Supplementary Note: Sequential Redesign of a 90-Residue Minibinder against a GST C-Terminal Domain-Containing Protein

The target is a GST C-terminal domain-containing protein from Alphaproteobacteria; the sequence shown may be one domain of it.

Target sequence: MLPADARLRARARETSRFHDTRLEPLLRGCFAHVAPATRDLEIVSANLSLLEKRLGQLALMVAPSPLLFGDQLTITDCGFVPSFALMKTLSGVFDFDLKMPQKLADYESALTAHPSVAAHNTAYYAALEAWVASKFA

Starting binder sequence: SNEVLKEFKKLLKKLIKRIEKDYKDEKKRKEIIKLAKKIKKFVDENSEEFEKNGLDWGEIESALEFVAILLTTDDWEDAKEALEELKEVV

Predicted complex (target, then binder):
Amino acid sequence: MLPADARLRARARETSRFHDTRLEPLLRGCFAHVAPATRDLEIVSANLSLLEKRLGQLALMVAPSPLLFGDQLTITDCGFVPSFALMKTLSGVFDFDLKMPQKLADYESALTAHPSVAAHNTAYYAALEAWVASKFA
Amino acid sequence: SNEVLKEFKKLLKKLIKRIEKDYKDEKKRKEIIKLAKKIKKFVDENSEEFEKNGLDWGEIESALEFVAILLTTDDWEDAKEALEELKEVV
Repeated sequence: MLPADARLRARARETSRFHDTRLEPLLRGCFAHVAPATRDLEIVSANLSLLEKRLGQLALMVAPSPLLFGDQLTITDCGFVPSFALMKTLSGVFDFDLKMPQKLADYESALTAHPSVAAHNTAYYAALEAWVASKFA
Repeated sequence: SNEVLKEFKKLLKKLIKRIEKDYKDEKKRKEIIKLAKKIKKFVDENSEEFEKNGLDWGEIESALEFVAILLTTDDWEDAKEALEELKEVV
């Protein structure tokens, strides 16, 4: 559900565009590197370091309370659900200590605790685990 | 009735040129950031004219917010690229 206020709608679009164009591609750029045989750690490190910078920029753009636009889950929040899962999964695969601004760590906690997200994430993390395992076989 | 749009395009070109010329001068970076914020205010104040001309005000405002953040975090090449993309849409 999108915010009803025109200013909030502009903020929601801005945040989604930032996510889709500046955050998510850095995660996707690591996919080819999950398999050890095709892994280039310099490219992975560059992508994840830039992701840290982009998370710092996101922290300047948003003021979650506790979700992006209050207590109710919106479409804008939903875009971050797979990206947070990938950040956790890929950081583990590459043994990378991804620094997350506290504001966004708190947001992630609130988002993943939301009942609709928690119900979705069980299956999603299982699929990510299977996907990673398939790259090590 | 595209006087607002002509002024906006002029301001975008000016910002791009200021970035290209003055990016490395720390004192002038503050002027560049101030110009970016002025352009965002111009867009905020003229939302109806942007919509009247078939432009998505929300997308333009979001792009300028992003540019301002990039300039603040010293991502000048990314900021210039975002501005060039915006110029192509307008």

All structures and outcomes described here are computed predictions of interface quality, and no experiment stands behind them.

1. The first design carries two swaps in the binder, E20K in helix 1 and E84D in helix 4. The starting binder, which serves as the template, has no reliably modelled placement on the target, so the contacts of E20 and E84 are unknown. Together the swaps are predicted to destabilize the complex, and the template is kept. The new model is equally unplaced. E20K reverses a charge while E84D only shortens an acid, but no contact shows which of them matters.

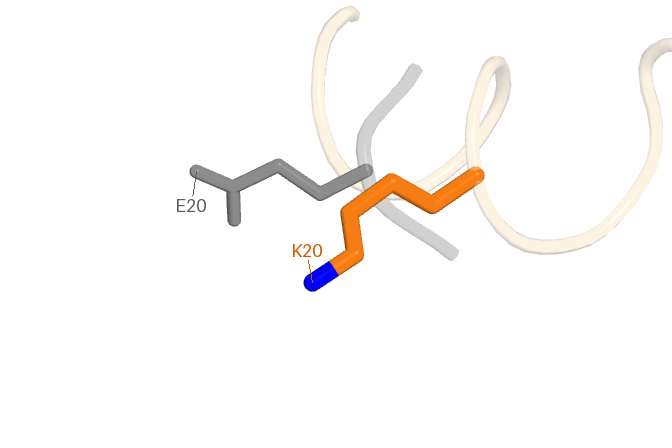
Close-up of the binder swap E20K, with the old side chain in gray and the new one in orange; no target residue, which would be blue, is close enough to be drawn. Throughout, dashed lines are the polar contacts of just the one model drawn; only those that persist from model to model count as bonds in the text.

2. Three swaps are made in the same template: S62K and E65Y in helix 3, and D78G in helix 4. What S62, E65 and D78 touch cannot be said with confidence. The design is predicted to destabilize the complex, so none of the three is carried forward. The binding pose remains unresolved. One possible factor is charge, since the set adds a lysine and removes two acids facing a target rich in arginine.

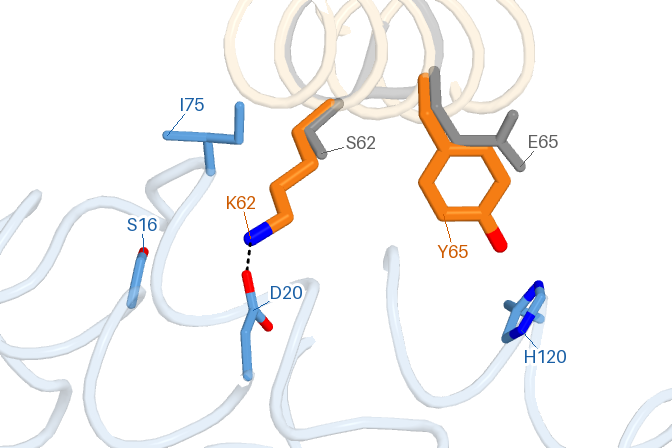
Close-up of the binder swaps S62K and E65Y, the old binder laid onto the new pose, with target residues S16, D20, I75 and H120.

3. This design combines I69T and T73L, both in helix 3 and one helical turn apart. Neither original residue has a dependable contact in the template. The pair is predicted to destabilize the complex, and the template stands. The model still gives no trustworthy contacts. I69T gives up apolar surface while T73L adds some, so the loss at position 69 may outweigh the gain at 73, though the two are not separated.

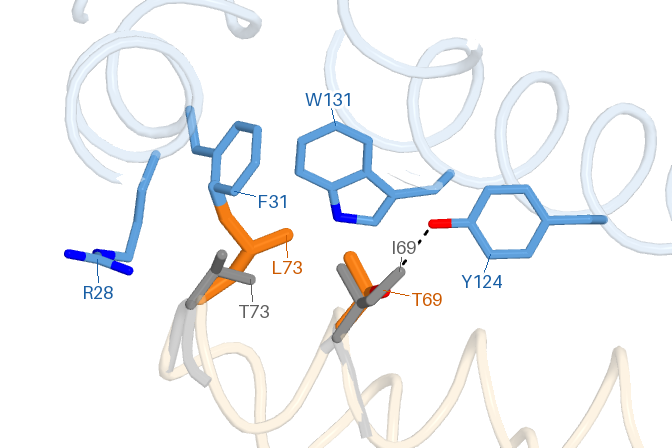
Close-up of the binder swaps I69T and T73L, the old binder laid onto the new pose, with target residues R28, F31, Y124 and W131.

4. Position 69 is changed again, this time to glutamine, alongside E61V; both residues lie in helix 3. Their contacts in the template are not known. A destabilized complex is predicted once more, and the swaps are dropped. No firm placement emerges. The design exchanges an apolar side chain for a polar one at 69 and an acid for an apolar one at 61, and either change could be unfavorable.

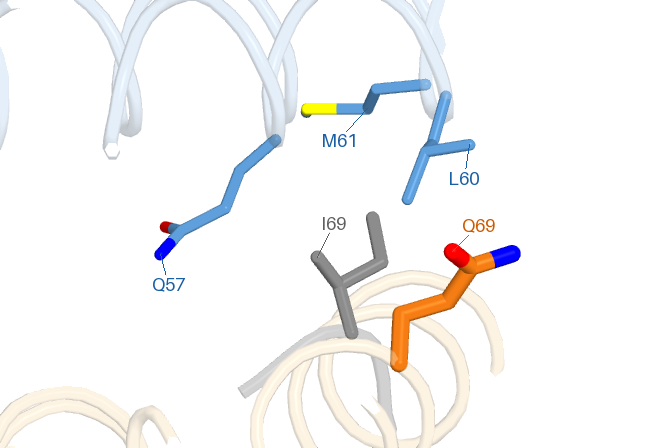
Close-up of the binder swap I69Q, with target residues Q57, L60 and M61.

5. The next swaps cluster where helix 3 gives way to helix 4: T73Q at the end of helix 3, D75P in the loop, and D78Y early in helix 4. The template offers no reliable contacts for any of them. Predicted to destabilize the complex, the design leaves the template unchanged. Its own contacts are also uncertain. Proline restricts the backbone, which may disturb the turn between the helices, but the other two swaps could contribute.

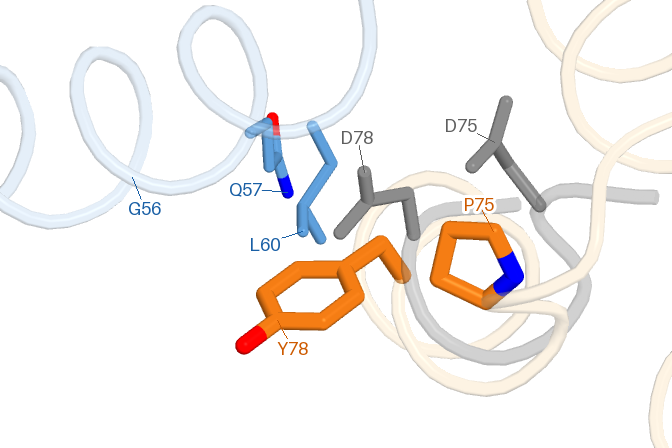
Close-up of the binder swaps D75P and D78Y, the old binder laid onto the new pose, with target residues G56, Q57 and L60.

6. Two acids become leucine here: D56L in the loop before helix 3, and E61L within that helix. Neither acid has an established partner in the template. The complex is predicted to be destabilized, and the template is retained. The new leucines cannot be assigned contacts either. Losing two negative charges may be costly against an arginine-rich target, although this model cannot confirm it.

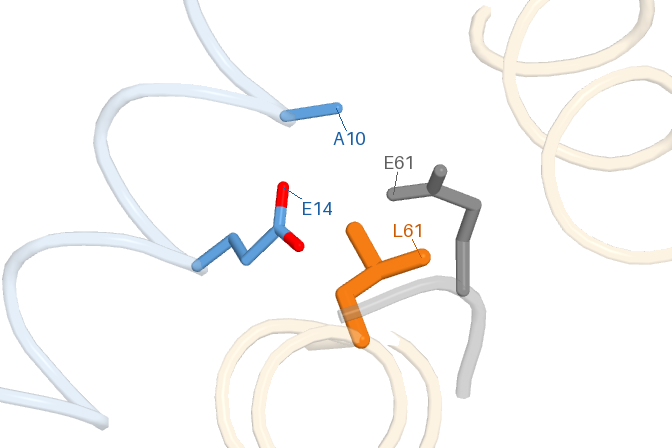
Close-up of the binder swap E61L, with target residues A10 and E14.

7. This design joins E59I in helix 3, D75E in the loop and A82L in helix 4. The roles of E59, D75 and A82 in the template are unresolved. As a set, the swaps are predicted to destabilize the complex, and they are not kept. Their contacts stay undefined. D75E preserves charge and only lengthens the side chain, so the loss of the acid at 59 is a plausible but unproven contributor.

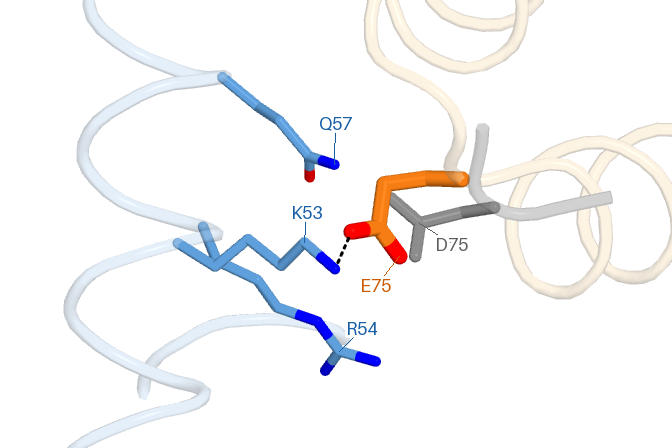
Close-up of the binder swap D75E, with target residues K53, R54 and Q57.

8. E59Q and I69Q place two glutamines in helix 3, one replacing an acid and the other an apolar residue. The template gives no firm account of what either original side chain touches. The double swap is predicted to destabilize the complex, leaving the template in place. Again no confident contacts appear. Glutamine is polar but uncharged, so it supplies neither the charge of E59 nor the apolar character of I69.

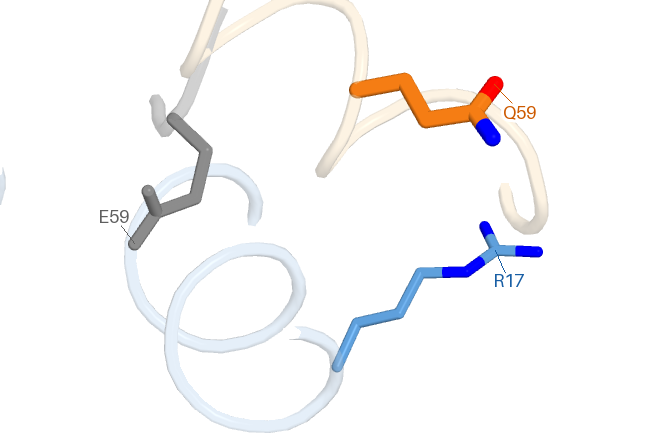
Close-up of the binder swap E59Q, the old binder laid onto the new pose, with target residue R17.

9. Helix 3 takes both swaps in this design, E65P and T73I. Neither E65 nor T73 has a known contact in the template. The outcome is a predicted destabilization of the complex, so the template does not change. The pose remains unreliable. Proline fits poorly inside a helix, which makes E65P the likelier source of trouble, yet T73I is not tested alone.

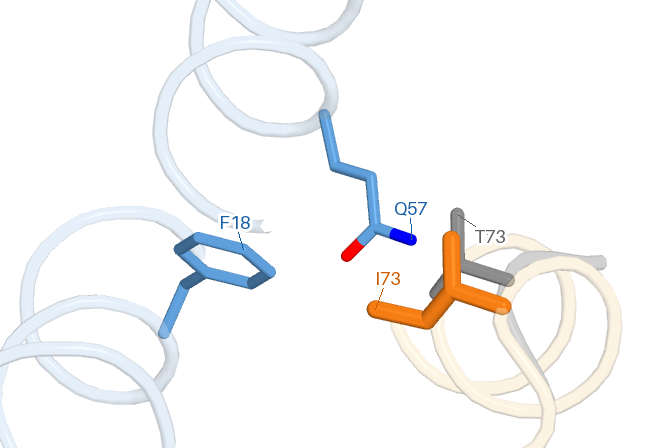
Close-up of the binder swap T73I, the old binder laid onto the new pose, with target residues F18 and Q57.

10. R18M in helix 1 is paired with W57F at the start of helix 3. Whether R18 or W57 meets the target in the template is unclear. This design, too, is predicted to destabilize the complex and is set aside. Its contacts are no clearer. W57F keeps an aromatic ring but a smaller one, so lost contact area is possible; R18M also removes a positive charge.

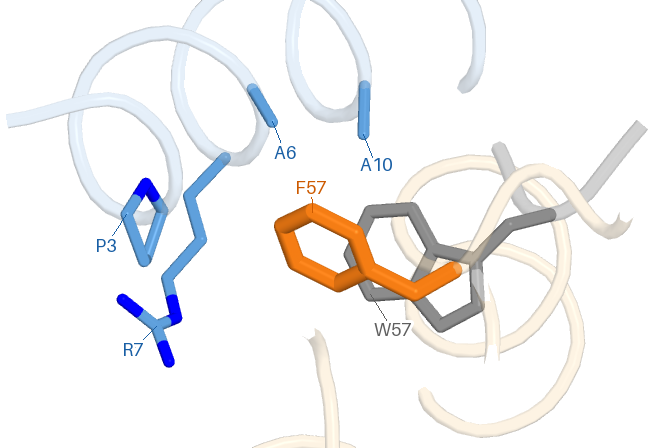
Close-up of the binder swap W57F, with target residues P3, A6, R7 and A10.

11. G58A and S62I sit one turn apart in helix 3. Both original residues are small, and neither has a dependable contact in the template. The pair is predicted to stabilize the complex by a large margin and becomes the new template. The interface can now be modelled with confidence: A58 rests against target A6, while I62 lies against A10 and E14. Added apolar surface beside the target's alanines is a likely reason, but the shares of the two swaps cannot be divided.

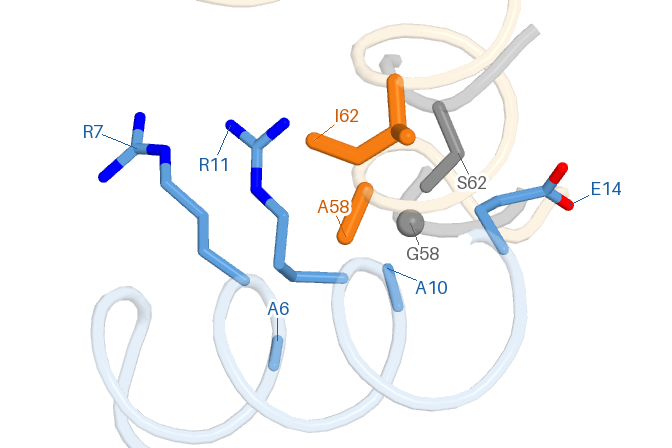
Close-up of the binder swaps G58A and S62I, the old binder laid onto the new pose, with target residues A6, R7, A10, R11 and E14.

12. Working from that template, this design changes two helix 2 residues, D44A and F50L. D44 forms a salt bridge with target R7, whereas F50 has no lasting contact with the target. The design is predicted to stabilize the complex, and both swaps are carried forward. A44 keeps only a marginal contact with R7, and L50 touches nothing consistently. Elsewhere, E61 now packs against R7, I62 against R11 and F66 against E14, while W57 loses A6, E59 loses its packing on A10 and F66 loses F18. This mixed exchange does not clearly explain the gain.

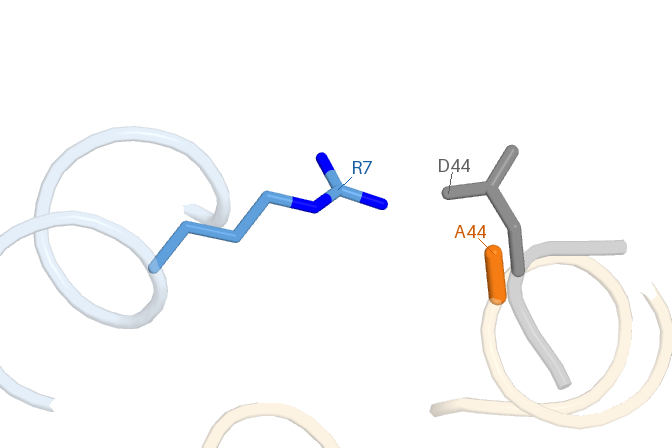
Close-up of the binder swap D44A, with target residue R7.

13. E59R and E65Q both alter acids in helix 3. In the template, E59 forms a salt bridge with target R13 and packs on E14 despite their like charges; E65 pairs with R11. The design is predicted to destabilize the complex, and the template is kept. R59 gains a salt bridge with E14 but lies near R13 and R17, which share its charge. Q65 retains only a hydrogen bond to R11. Weaker charge matching is the likely cause.

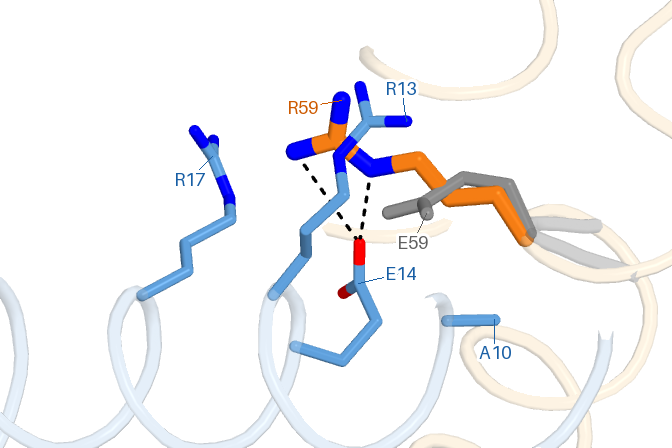
Close-up of the binder swap E59R, with target residues A10, R13, E14 and R17.

14. The helix 3 swaps are now E59L and I62T. E59 bridges to R13 and packs on E14, while I62 packs on A10, R11 and E14. A large destabilization of the complex is predicted, and the template stands. The binder shifts on the target. L59 finds no lasting contact, and T62 forms hydrogen bonds to E14 and R17. W57 and E61 pick up new packing, but D56 loses a salt bridge with R13, and W57 and A58 lose their packing on P3 and A6. Losing the acid at 59 and apolar bulk at 62 together probably unsettles the interface.

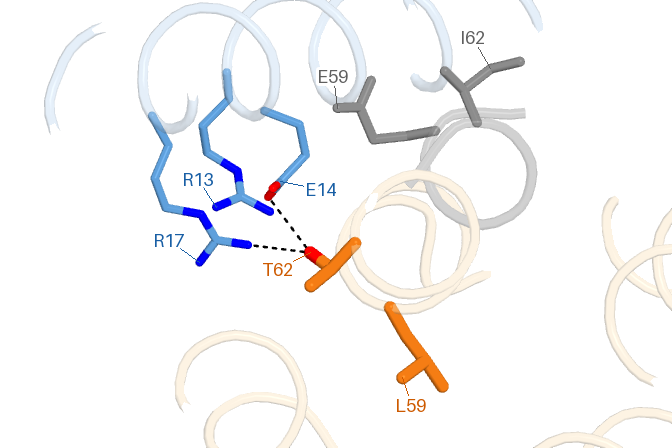
Close-up of the binder swaps E59L and I62T, the old binder laid onto the new pose, with target residues R13, E14 and R17.

15. E59D and E61D shorten two helix 3 acids without removing their charge. E59 bridges to R13 and packs on E14; E61 both packs on R7 and forms a salt bridge with it. Even so, the complex is predicted to be strongly destabilized, and neither swap is kept. Both salt bridges survive, but the packing of both side chains disappears, as does W57's contact with P3. The shorter aspartates probably cover less of the target, though that seems a modest explanation for so large an effect.

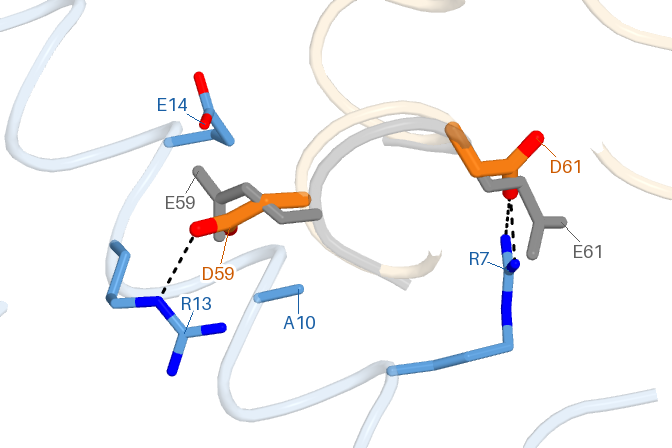
Close-up of the binder swaps E59D and E61D, with target residues R7, A10, R13 and E14.

16. This design brings together K38E and E48K in helix 2 and D78S in helix 4. K38 and E48 have no steady contact with the target, while D78 packs on R22 and forms salt bridges with R22 and R54. The three swaps are predicted to stabilize the complex, and the result is the new template. E38 and K48 still make no steady contact; S78 hydrogen-bonds to R22 and R54. L70 gains packing on M61 as I69 loses Q57. Since salt bridges are given up, the contacts do not explain the improvement, and no single swap can be credited.

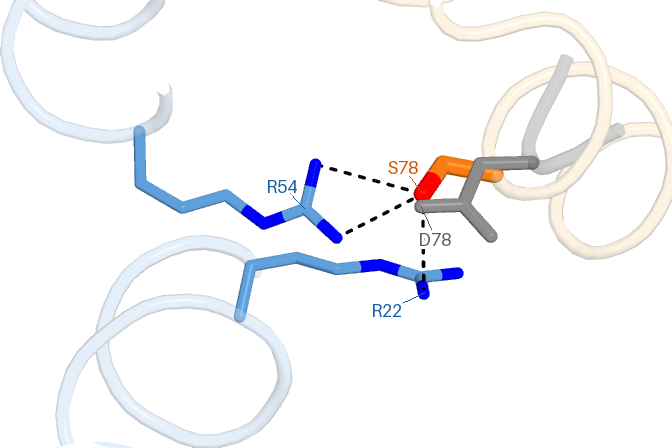
Close-up of the binder swap D78S, with target residues R22 and R54.

17. From the updated template, E59D is tried with I62A, both in helix 3. E59 still bridges to R13 and packs on E14, and I62 still packs on A10, R11 and E14. The design is predicted to destabilize the complex, so the template remains. D59 holds the salt bridge but not the packing, and A62 keeps A10 and E14 but loses R11. Smaller side chains at both positions likely leave less contact surface.

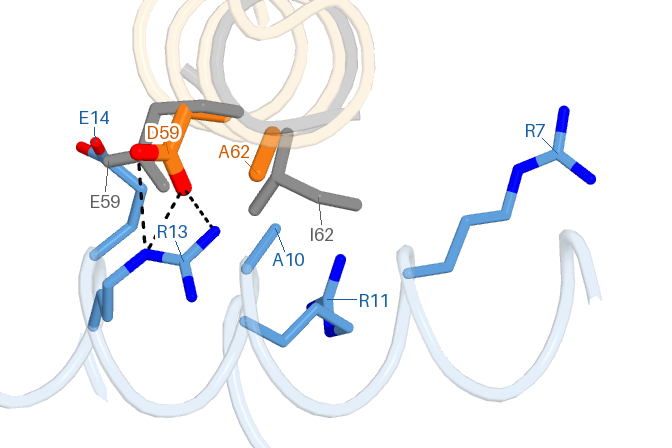
Close-up of the binder swaps E59D and I62A, with target residues R7, A10, R11, R13 and E14.

18. Three helices are altered here: F42I in helix 2, W57K in helix 3 and E85R in helix 4. F42 has no steady target contact, W57 packs on P3 and R7, and E85 forms a salt bridge with R17. The design is predicted to destabilize the complex and is not adopted. I42 remains without a steady contact. K57 sits near the like-charged R7, and R85 packs on R17 despite their matching charge, though it also bridges to E14. E59 gains a salt bridge with R17 and the backbone of D74 a hydrogen bond to K53, but E61 no longer packs on R7. Positive charge placed beside target arginines is the likely problem.

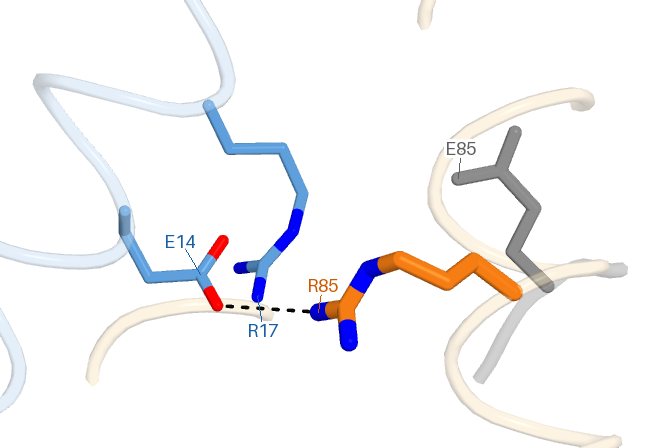
Close-up of the binder swap E85R, with target residues E14 and R17.

19. E61L, I62K and I69Y all fall in helix 3. E61 packs on and bridges to R7, I62 packs on A10, R11 and E14, and I69 packs on L60 and M61. The design is predicted to destabilize the complex by a large margin, and the template is unchanged. No reliable placement on the target survives, so the new side chains have no contacts to report. Replacing an acid near R7 and putting a lysine in an apolar contact near R11 are both plausible causes, with I69Y a possible third.

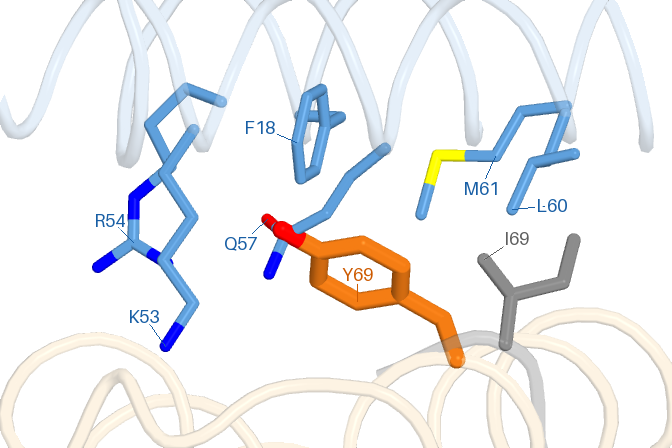
Close-up of the binder swap I69Y, the variant laid onto the earlier design's pose, with target residues F18, K53, R54, Q57, L60 and M61.

The best design overall is the one from paragraph 16, which carries G58A, S62I, D44A, F50L, K38E, E48K and D78S. Relative to the starting binder, it is predicted to stabilize the complex by a large margin.

Final binder sequence: SNEVLKEFKKLLKKLIKRIEKDYKDEKKRKEIIKLAKEIKKFVAENSKELEKNGLDWAEIEIALEFVAILLTTDDWESAKEALEELKEVV

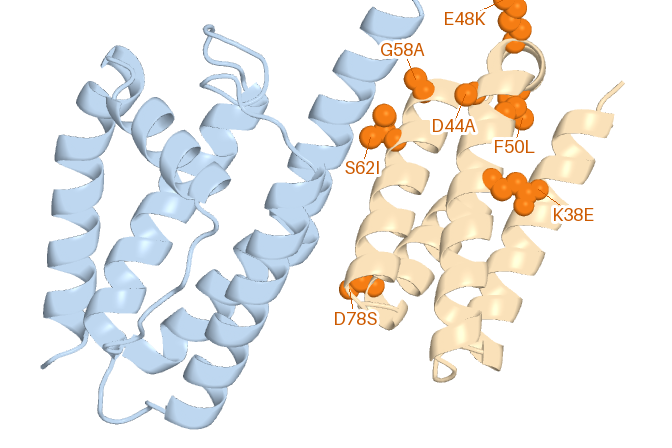
The whole final complex, with the target in pale blue, the binder in pale orange, and the side chains that differ from the start shown as orange spheres.

What this target wants from a binder, as far as the predictions show, is a helix that combines apolar contacts with well-placed acids. Helix 3 carries most of the modelled interface. Position 62 favors isoleucine, which packs on A10, R11 and E14; designs with serine, lysine, threonine or alanine there all fare worse, though always alongside other differences. Alanine at 58 fits against A6, but is tested only together with S62I. Position 57 appears to favor tryptophan, against P3 and R7, over phenylalanine or lysine. Isoleucine at 69 packs on L60 and M61, and no design with threonine, glutamine or tyrosine there improves. F66 and L70 add apolar contacts around M61 but are never varied.

The target's arginines call for acids. The predictions favor glutamate at 59, 61 and 65, facing R13, R7 and R11; aspartate at 59 and 61 keeps the charge but loses packing. In helix 4, E85 pairs with R17 and the untested E81 with R22. In the loop, D75 meets K53, R54 and Q57, and neither proline nor glutamate helps there. Not every acid is needed: D44A and D78S both occur in improved designs, though their own effects are not isolated. T73, which contacts Q57, is best left alone on present evidence.

The predictions advise against lysine or arginine beside the target's arginines, polar or undersized residues at 62, and proline within helix 3. Most of these lessons come from combined swaps, and the earliest from models without a reliable pose, so they are best treated as starting points for single-swap tests.